Student: The target is small ribosomal subunit protein eS19 from Candidatus Altarchaeales.

Target sequence: MATPYEVKPEKFIPEVADDLKNNIKLKKPDWTSFIKTGAHKERQPDDENWWWMRSASILRQIYMKGPVGVQRLRGVYGGRKNKGVKPEKAYKGGGKIIRVILQEFDNIGFTEKADKGRRVTPKGQAYMDTIALRILKETG

Starting minibinder: GKLTVELLLIIGQDIFEKYVEKYNIDENKISELVFYGFAYGMAKYGYMYDTDLEEVKKKMKEIKKKLSKKEIKYFLKIYKEFLKVLKNH

A model of the two together, with the target as the first chain:
């Protein structure tokens, strides 16, 4: 049986994102359509899919590291800024985007609340394993 | 160098959460307007390409009709602080 552990993230995450967009049709806020995360002067192939890319990345994190909470996920999707003479301070990822994505995964039954954060359900696990198997068969 | 859209969204969310905590804002009521505002600002100041500014502005106008004057005032505080980041990088 194939699992996400057997596929490189750079192949797995885009495939899950595509499936979340086109087959699952995971809901997203309307404003996300007006955010372009690629290069500022040209569109990259996956720029319009950034919401589903983030959603796929989060689902993979929960699959592999679950149960995991919003605060831990904020650490994963953070960034850094340079402040000149002061020490660099890491930014945690925005909590609202993560909470919206988790709510949608709860709604479709891929995740559920646990004592500390969320874990994947049997349905969510089977979904992710199916995508992993598809990738391994296509590259085999 | 110039800040990425991803980092700007992180910074904007930080600003939003700071104001939510400071003023005890119902974030669910204004979050959509706040994120449209981030998109508008980033596009207007050249951080994004191929964003329909008139459509974003139209969406923001429709959302504002459903909000109180107090909620719009909170949005403006958040938006103005975000603009400082966009102008000063």
């Amino acid at each position: 049986m194939a699992t996400p552990y057997e596929v490189k993230p750079e192949k797995f995450i885009p495939e899950v994102a595509d499936d979340l967009k086109n087959n699952i049709k995971l809901k997203k806020p309307d404003w996300t359509s007006f955010i372009k995360t690629g290069a500022h002067k040209e569109r990259q192939p996956d720029d319009e899919n950034w919401w589903w890319m983030r959603s796929a990345s989060i689902l993979r994190q929960i699959y592999m590291k679950g149960p995991v909470g919003v605060q831990r996920l904020r650490g994963v999707y953070g960034g850094r800024k340079n402040k000149g003479v002061k020490p660099e301070k890491a930014y945690k990822g925005g909590g609202k985007i993560i909470r919206v994505i988790l709510q949608e995964f709860d709604n479709i039954g891929f995740t559920e609340k646990a004592d500390k954060g969320r874990r994947v359900t049997p349905k969510g696990q089977a979904y992710m394993d199916t995508i992993a198997l598809r990738i391994l068969k296509e590259t085999g | 160098g110039k800040l990425t859209v991803e980092l700007l969204l992180i910074i904007g969310q930080d600003i939003f959460e700071k104001y939510v905590e400071k003023y005890n804002i119902d974030e669910n009521k204004i979050s959509e307007l706040v994120f449209y505002g981030f998109a508008y600002g980033m596009a207007k100041y050249g951080y994004m390409y191929d964003t329909d500014l008139e459509e974003v502005k139209k969406k923001m106008k429709e959302i504002k009709k459903k909000l109180s004057k107090k909620e719009i005032k909170y949005f403006l505080k958040i938006y103005k602080e975000f603009l400082k980041v966009l102008k000063n990088h």

Tutor: All structures and binding outcomes here are computed predictions, with no affinity measurements behind them.

Student: What happens with lysine in place of the binder's Glu17 and glutamate in place of Asp50?

Tutor: The pair is predicted to be deleterious, and the variant cannot be placed reliably on the target. Glu17 lies near the target's Lys96 and Arg99, and Asp50, in a binder loop, grazes its Lys36 and Arg43. Reversing a charge beside basic residues seems the likelier problem, though the edits are not separated.

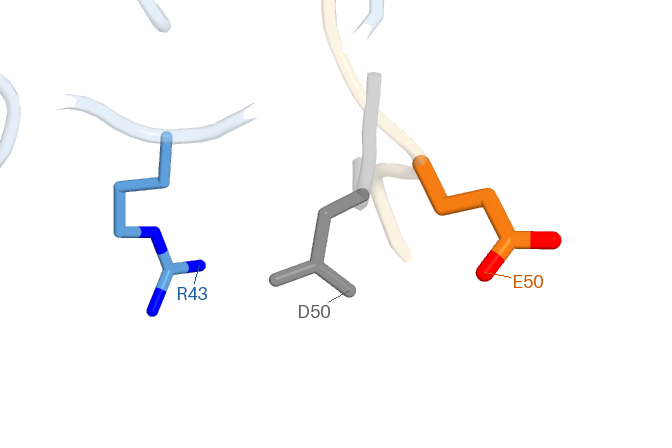
Glutamate in place of Asp50, overlaid on the earlier pose near target Arg43, with the old side chain gray, the new one orange and the target blue. Throughout, dashed lines are the polar contacts of just the one model drawn; some don't hold up in repeat predictions, and the text doesn't count them.

Student: And threonine in place of Lys2, with lysine in place of Ile10?

Tutor: This is a poorer predicted binder than the start, again with an uncertain placement. Binder Lys2 has no consistent partner, but Ile10, on the first helix, rests against target Gly78 and Tyr91. A long, positive side chain may fit badly there.

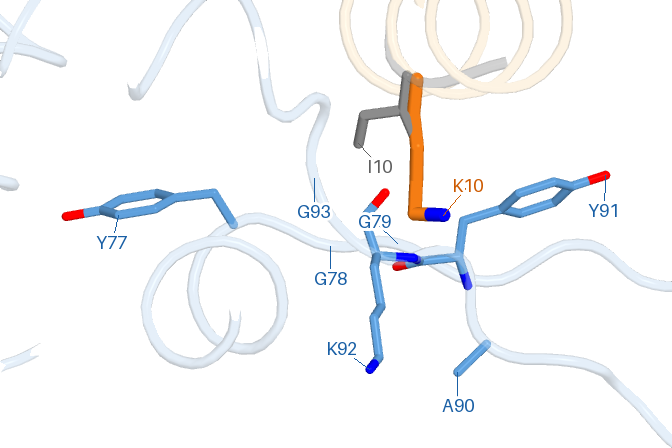
Lysine in place of Ile10, overlaid on the earlier pose beside target Gly78 and Tyr91.

Student: What about serine in place of Ile10 and aspartate in place of Glu32?

Tutor: That variant is predicted to bind far more tightly and becomes the running best. Ser10 settles against target Gly93, in a glycine-rich loop that may favor a small neighbor. On the second helix, Glu32 sits close to the target's like-charged Asp30, whereas the shorter Asp32 meets target Trp31. Closer fit and reduced repulsion could both contribute.

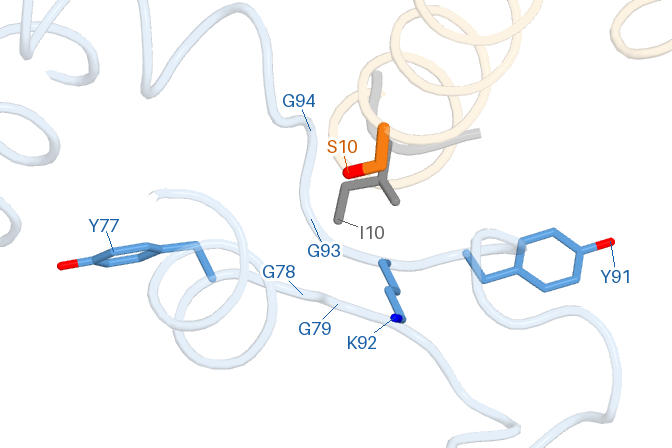
Serine in place of Ile10, with target Gly78, Tyr91 and Gly93.

Student: Building on that, how do asparagine in place of Asp14 and lysine in place of Tyr49 fare?

Tutor: Together they are predicted to be beneficial, and both are carried forward. Asp14 forms a salt bridge with target Arg74; Asn14 hydrogen-bonds to that arginine and to the backbone of target Lys92. An amide can donate as well as accept hydrogen bonds, which may suit this spot. Lys49 gives up the tyrosine's contacts with target His40 and Lys41, so those appear dispensable.

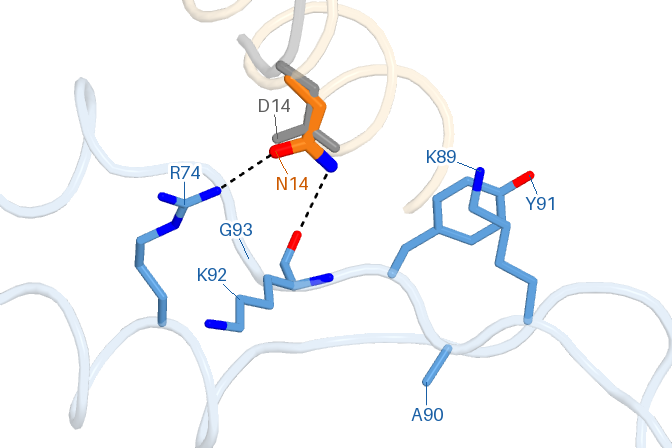
Asparagine in place of Asp14, with target Arg74 and Lys92.

Student: What of valine in place of Leu7 and glutamine in place of Ile11?

Tutor: The edits are predicted to be neutral, so the running best stands. Val7 still leans on target Tyr91, while Gln11 leaves that ring and only brushes target Pro87. One nonpolar partner on this stretch of helix may be enough for the tyrosine.

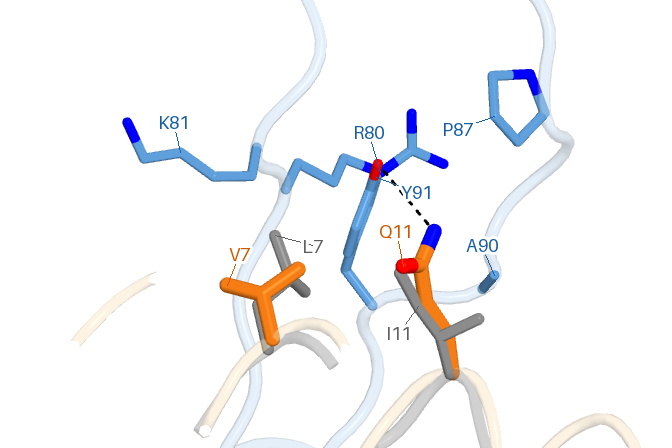
Valine in place of Leu7 and glutamine in place of Ile11, near target Pro87 and Tyr91.

Student: Suppose we have leucine in place of Val5 and aspartate in place of Gln13?

Tutor: Predicted binding is about the same, and neither edit is kept. The larger Leu5 reaches beyond target Thr37 to Ile35 and Trp50. Asp13 preserves the glutamine's hydrogen bonds to the target backbone at Lys96 and Ile97 and adds one at Gly95. However, binder Glu17 loses its bond to that glycine, and binder Ala39 loses its nonpolar contacts, so gains and losses may cancel.

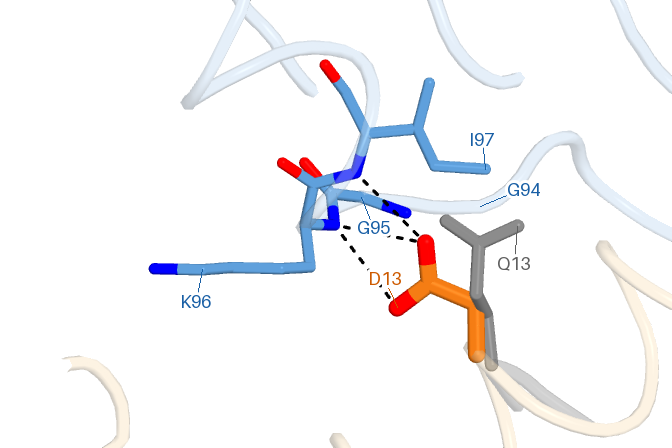
Aspartate in place of Gln13, beside target Gly94 through Ile97.

Student: How about arginine in place of Phe35 and histidine in place of Tyr36?

Tutor: This variant is predicted to bind far more weakly, and no dependable arrangement emerges. In the running best, these second-helix rings cover a largely nonpolar patch: Phe35 meets target Trp31, Lys96 and Ile97, and Tyr36 meets target Trp31 and Phe34. More polar replacements probably suit it poorly, especially an arginine beside a lysine.

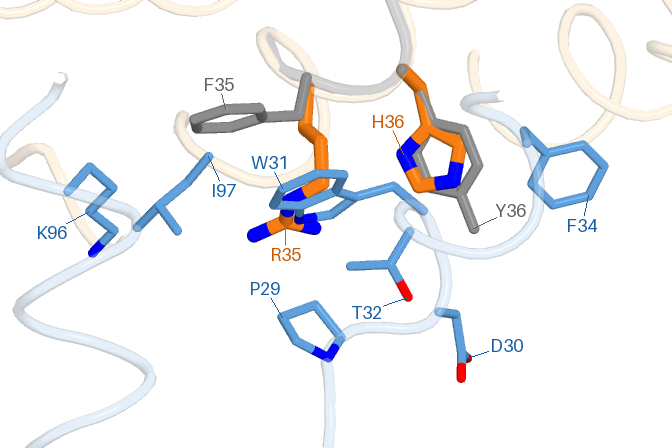
Arginine in place of Phe35 and histidine in place of Tyr36, overlaid on the earlier pose near target Trp31, Phe34 and Ile97.

Student: And glutamate in place of Gln13, with phenylalanine in place of Glu55?

Tutor: The result is a much poorer predicted binder whose position is unresolved. Gln13 normally bonds to the target backbone, and Glu55, on the third helix, touches target Phe34. Aspartate is tolerated at binder position 13, so charge alone is an unlikely explanation. Glutamate's longer reach or the new ring's bulk could be responsible.

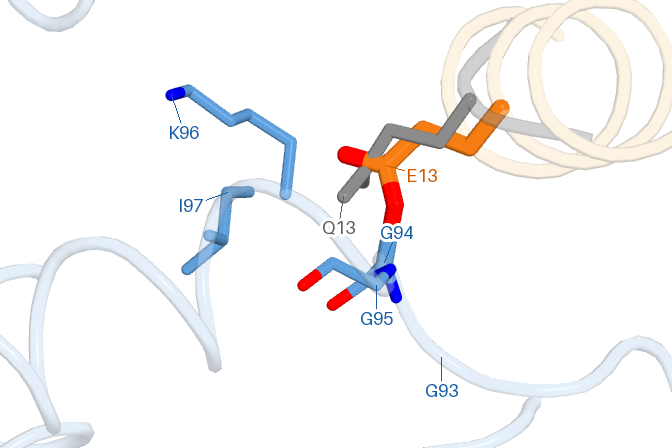
Glutamate in place of Gln13, beside target Gly93 through Ile97.

Student: What do aspartate in place of Glu6 and alanine in place of Ser10 do?

Tutor: They are predicted to be strongly deleterious. Asp6 still touches target Thr37, and Ala10, like the serine, only skims the target loop around Lys92. Binder Leu9 loses target Trp50, but that also happens in a neutral variant. The missing hydroxyl or shorter acid may matter, though the contacts do not explain so large a drop.

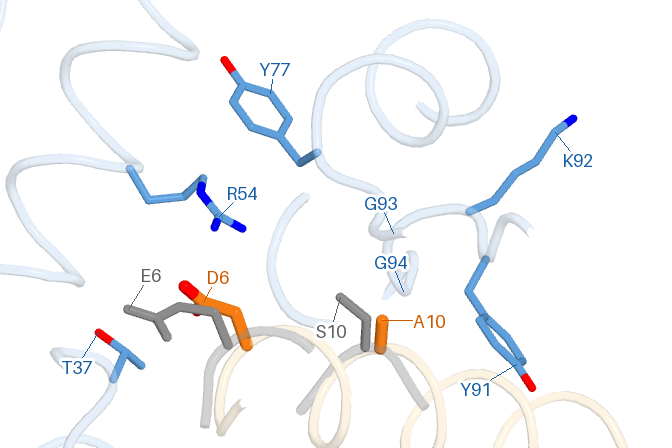
Aspartate in place of Glu6 and alanine in place of Ser10, with target Thr37, Arg54 and Lys92.

Student: How does the design respond to glutamine in place of Glu17 and tryptophan in place of Asn28?

Tutor: The predicted effect is neutral, leaving the running best unchanged. Gln17 trades a salt bridge with target Arg74 and a backbone bond for a hydrogen bond to target Arg99. Trp28 drops the asparagine's hydrogen bond to target Lys96 but spreads over that residue and the target's Arg99, Val100 and Gln103. Added surface may simply offset lost polar contacts.

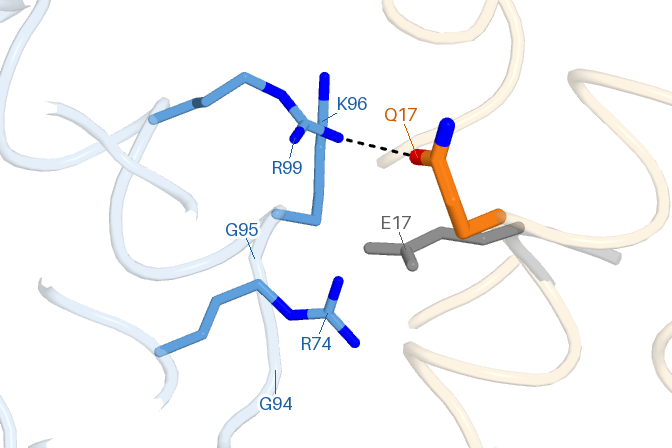
Glutamine in place of Glu17, with target Arg74, Gly95 and Arg99.

Student: What about threonine in place of Val5 and tyrosine in place of Phe35?

Tutor: Binding is predicted to be far weaker. Where Val5 touches target Thr37, Thr5 gains hydrogen bonds to the surrounding loop's backbone. But Tyr35 loses target Ile97, and binder Gln13 loses its backbone bonds to target Lys96 and Ile97. The ring's added hydroxyl may disturb a snug nonpolar site.

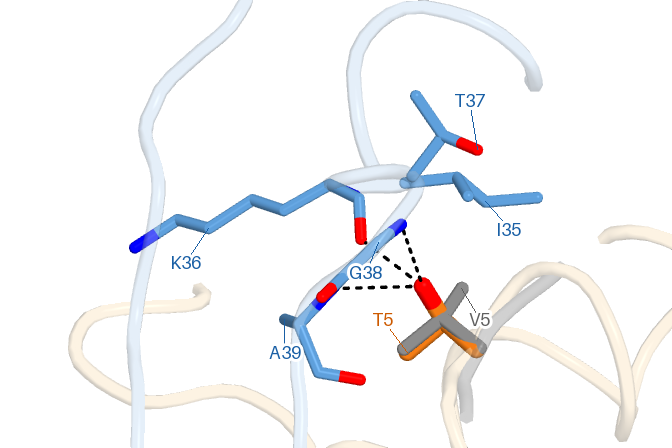
Threonine in place of Val5, beside target Ile35 through Ala39.

Student: And aspartate in place of Ser10, with glutamine in place of Glu27?

Tutor: This pair is predicted to be highly deleterious. Asp10 bonds to the target backbone from Gly94 to Lys96, but the binder shifts, and its Gln13 loses contacts in that same stretch. Gln27 also forfeits the glutamate's salt bridge with target Arg99. The aspartate may compete with Gln13, so extra hydrogen bonds need not mean a net gain.

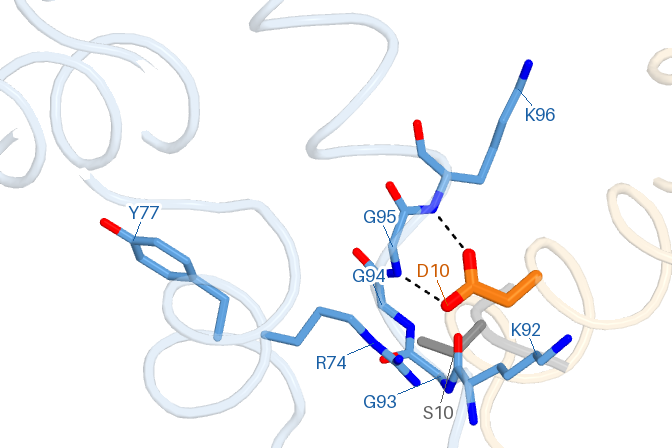
Aspartate in place of Ser10, beside target Lys92 through Lys96.

Student: What if tyrosine in place of Phe35 comes with isoleucine in place of the binder's Ala39?

Tutor: That is a far poorer predicted binder. Ile39 keeps the alanine's contacts with target Phe34 and Ile35 and adds Trp31. Yet Tyr35 again loses target Ile97, and binder Gln13 again loses its backbone bonds. The repeated pattern points toward the tyrosine, although it never appears alone.

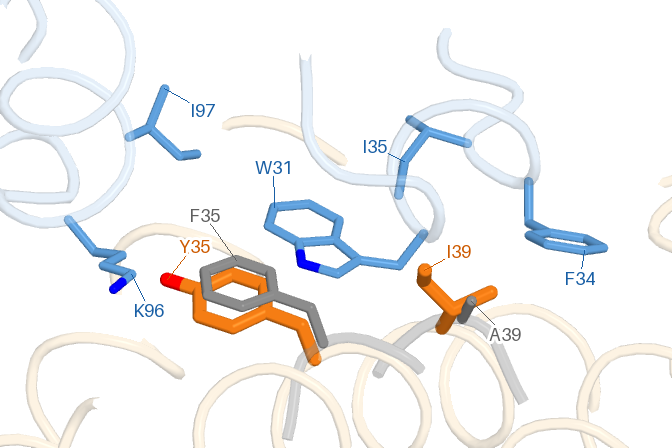
Tyrosine in place of Phe35 and isoleucine in place of Ala39, with target Trp31, Phe34 and Ile97.

Student: How do histidine in place of Asn28 and isoleucine in place of Tyr36 compare?

Tutor: The variant is predicted to bind more weakly than the running best. His28 lacks the hydrogen bond to target Lys96, while Ile36 still contacts target Trp31 and Phe34. Since the neutral Trp28 variant also lacks that bond, I suspect a branched side chain covers the target's rings less well than tyrosine does.

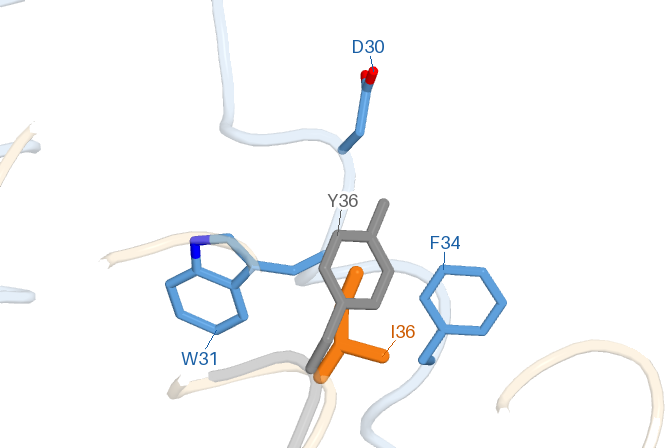
Isoleucine in place of Tyr36, with target Asp30, Trp31 and Phe34.

Student: What happens with aspartate in place of Ser31 and aspartate in place of Met48?

Tutor: They are predicted to be very deleterious, with no trustworthy placement. Binder Ser31 only grazes target Lys96, but Met48 reaches from a loop onto target Ile35 and Lys36. A short acid probably cannot replace that nonpolar cover, even with a lysine nearby.

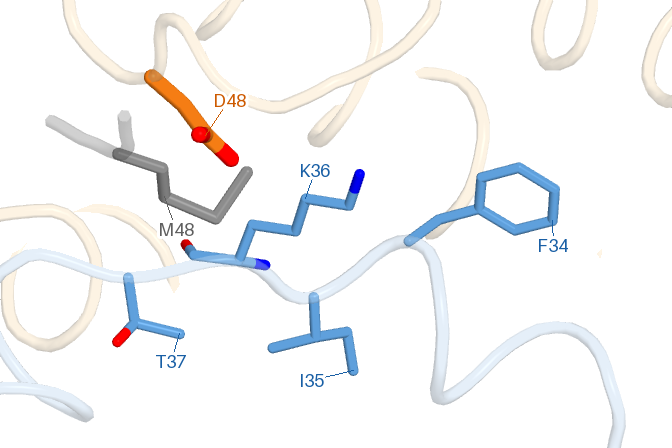
Aspartate in place of Met48, overlaid on the earlier pose beside target Ile35 and Lys36.

Student: And glutamine in place of Glu55, with asparagine in place of His89?

Tutor: This is a better predicted binder and becomes the running best. Gln55 stays against target Phe34, where an uncharged side chain may be more comfortable. At the binder's C-terminus, His89 has no regular partner, whereas Asn89 hydrogen-bonds to target Lys81. Either edit could account for the gain.

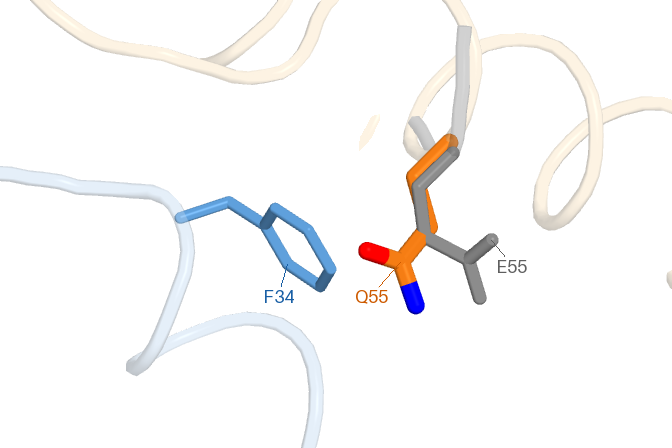
Glutamine in place of Glu55, beside target Phe34.

Student: Which design is best overall?

Tutor: That one, which is predicted to bind far more tightly than the start, with a confidently modelled interface. Its retained edits give it Ser10, Asn14, Asp32, Lys49, Gln55 and Asn89.

Final sequence: GKLTVELLLSIGQNIFEKYVEKYNIDENKISDLVFYGFAYGMAKYGYMKDTDLEQVKKKMKEIKKKLSKKEIKYFLKIYKEFLKVLKNN

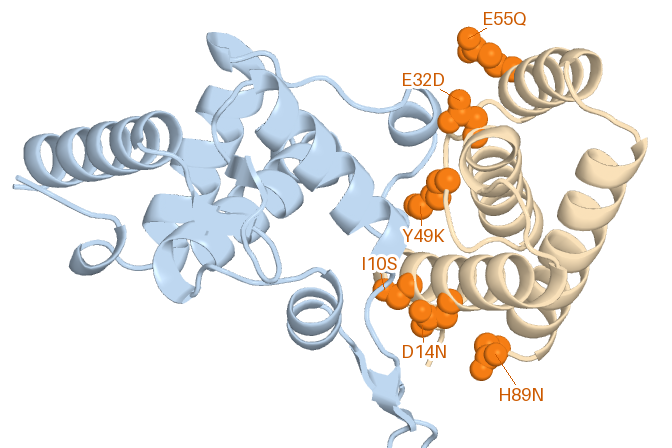
The final complex, with the target pale blue, the binder pale orange and side chains that differ from the start as orange spheres.

Student: So what does this target want from a binder?

Tutor: The edits come in pairs, so individual preferences are inferences. On the binder's first helix, the predictions favor a small, uncharged polar residue at 10, a backbone hydrogen-bond partner such as glutamine or aspartate at 13, and an amide at 14, together facing the target's Lys92 to Ile97 stretch.

Over the target's Trp31, Phe34, Ile35 and Ile97, they favor phenylalanine at binder position 35, an aromatic ring at 36 and a nonpolar chain at 48, with neutral glutamine at 55. At the edges, an acid at 27 complements target Lys96 and Arg99, and an amide at 89 reaches target Lys81.

The predictions argue against bulk or charge at binder position 10, tyrosine or arginine at 35, an acid at 48, and new contacts that come at the cost of position 13's bonds to the target backbone.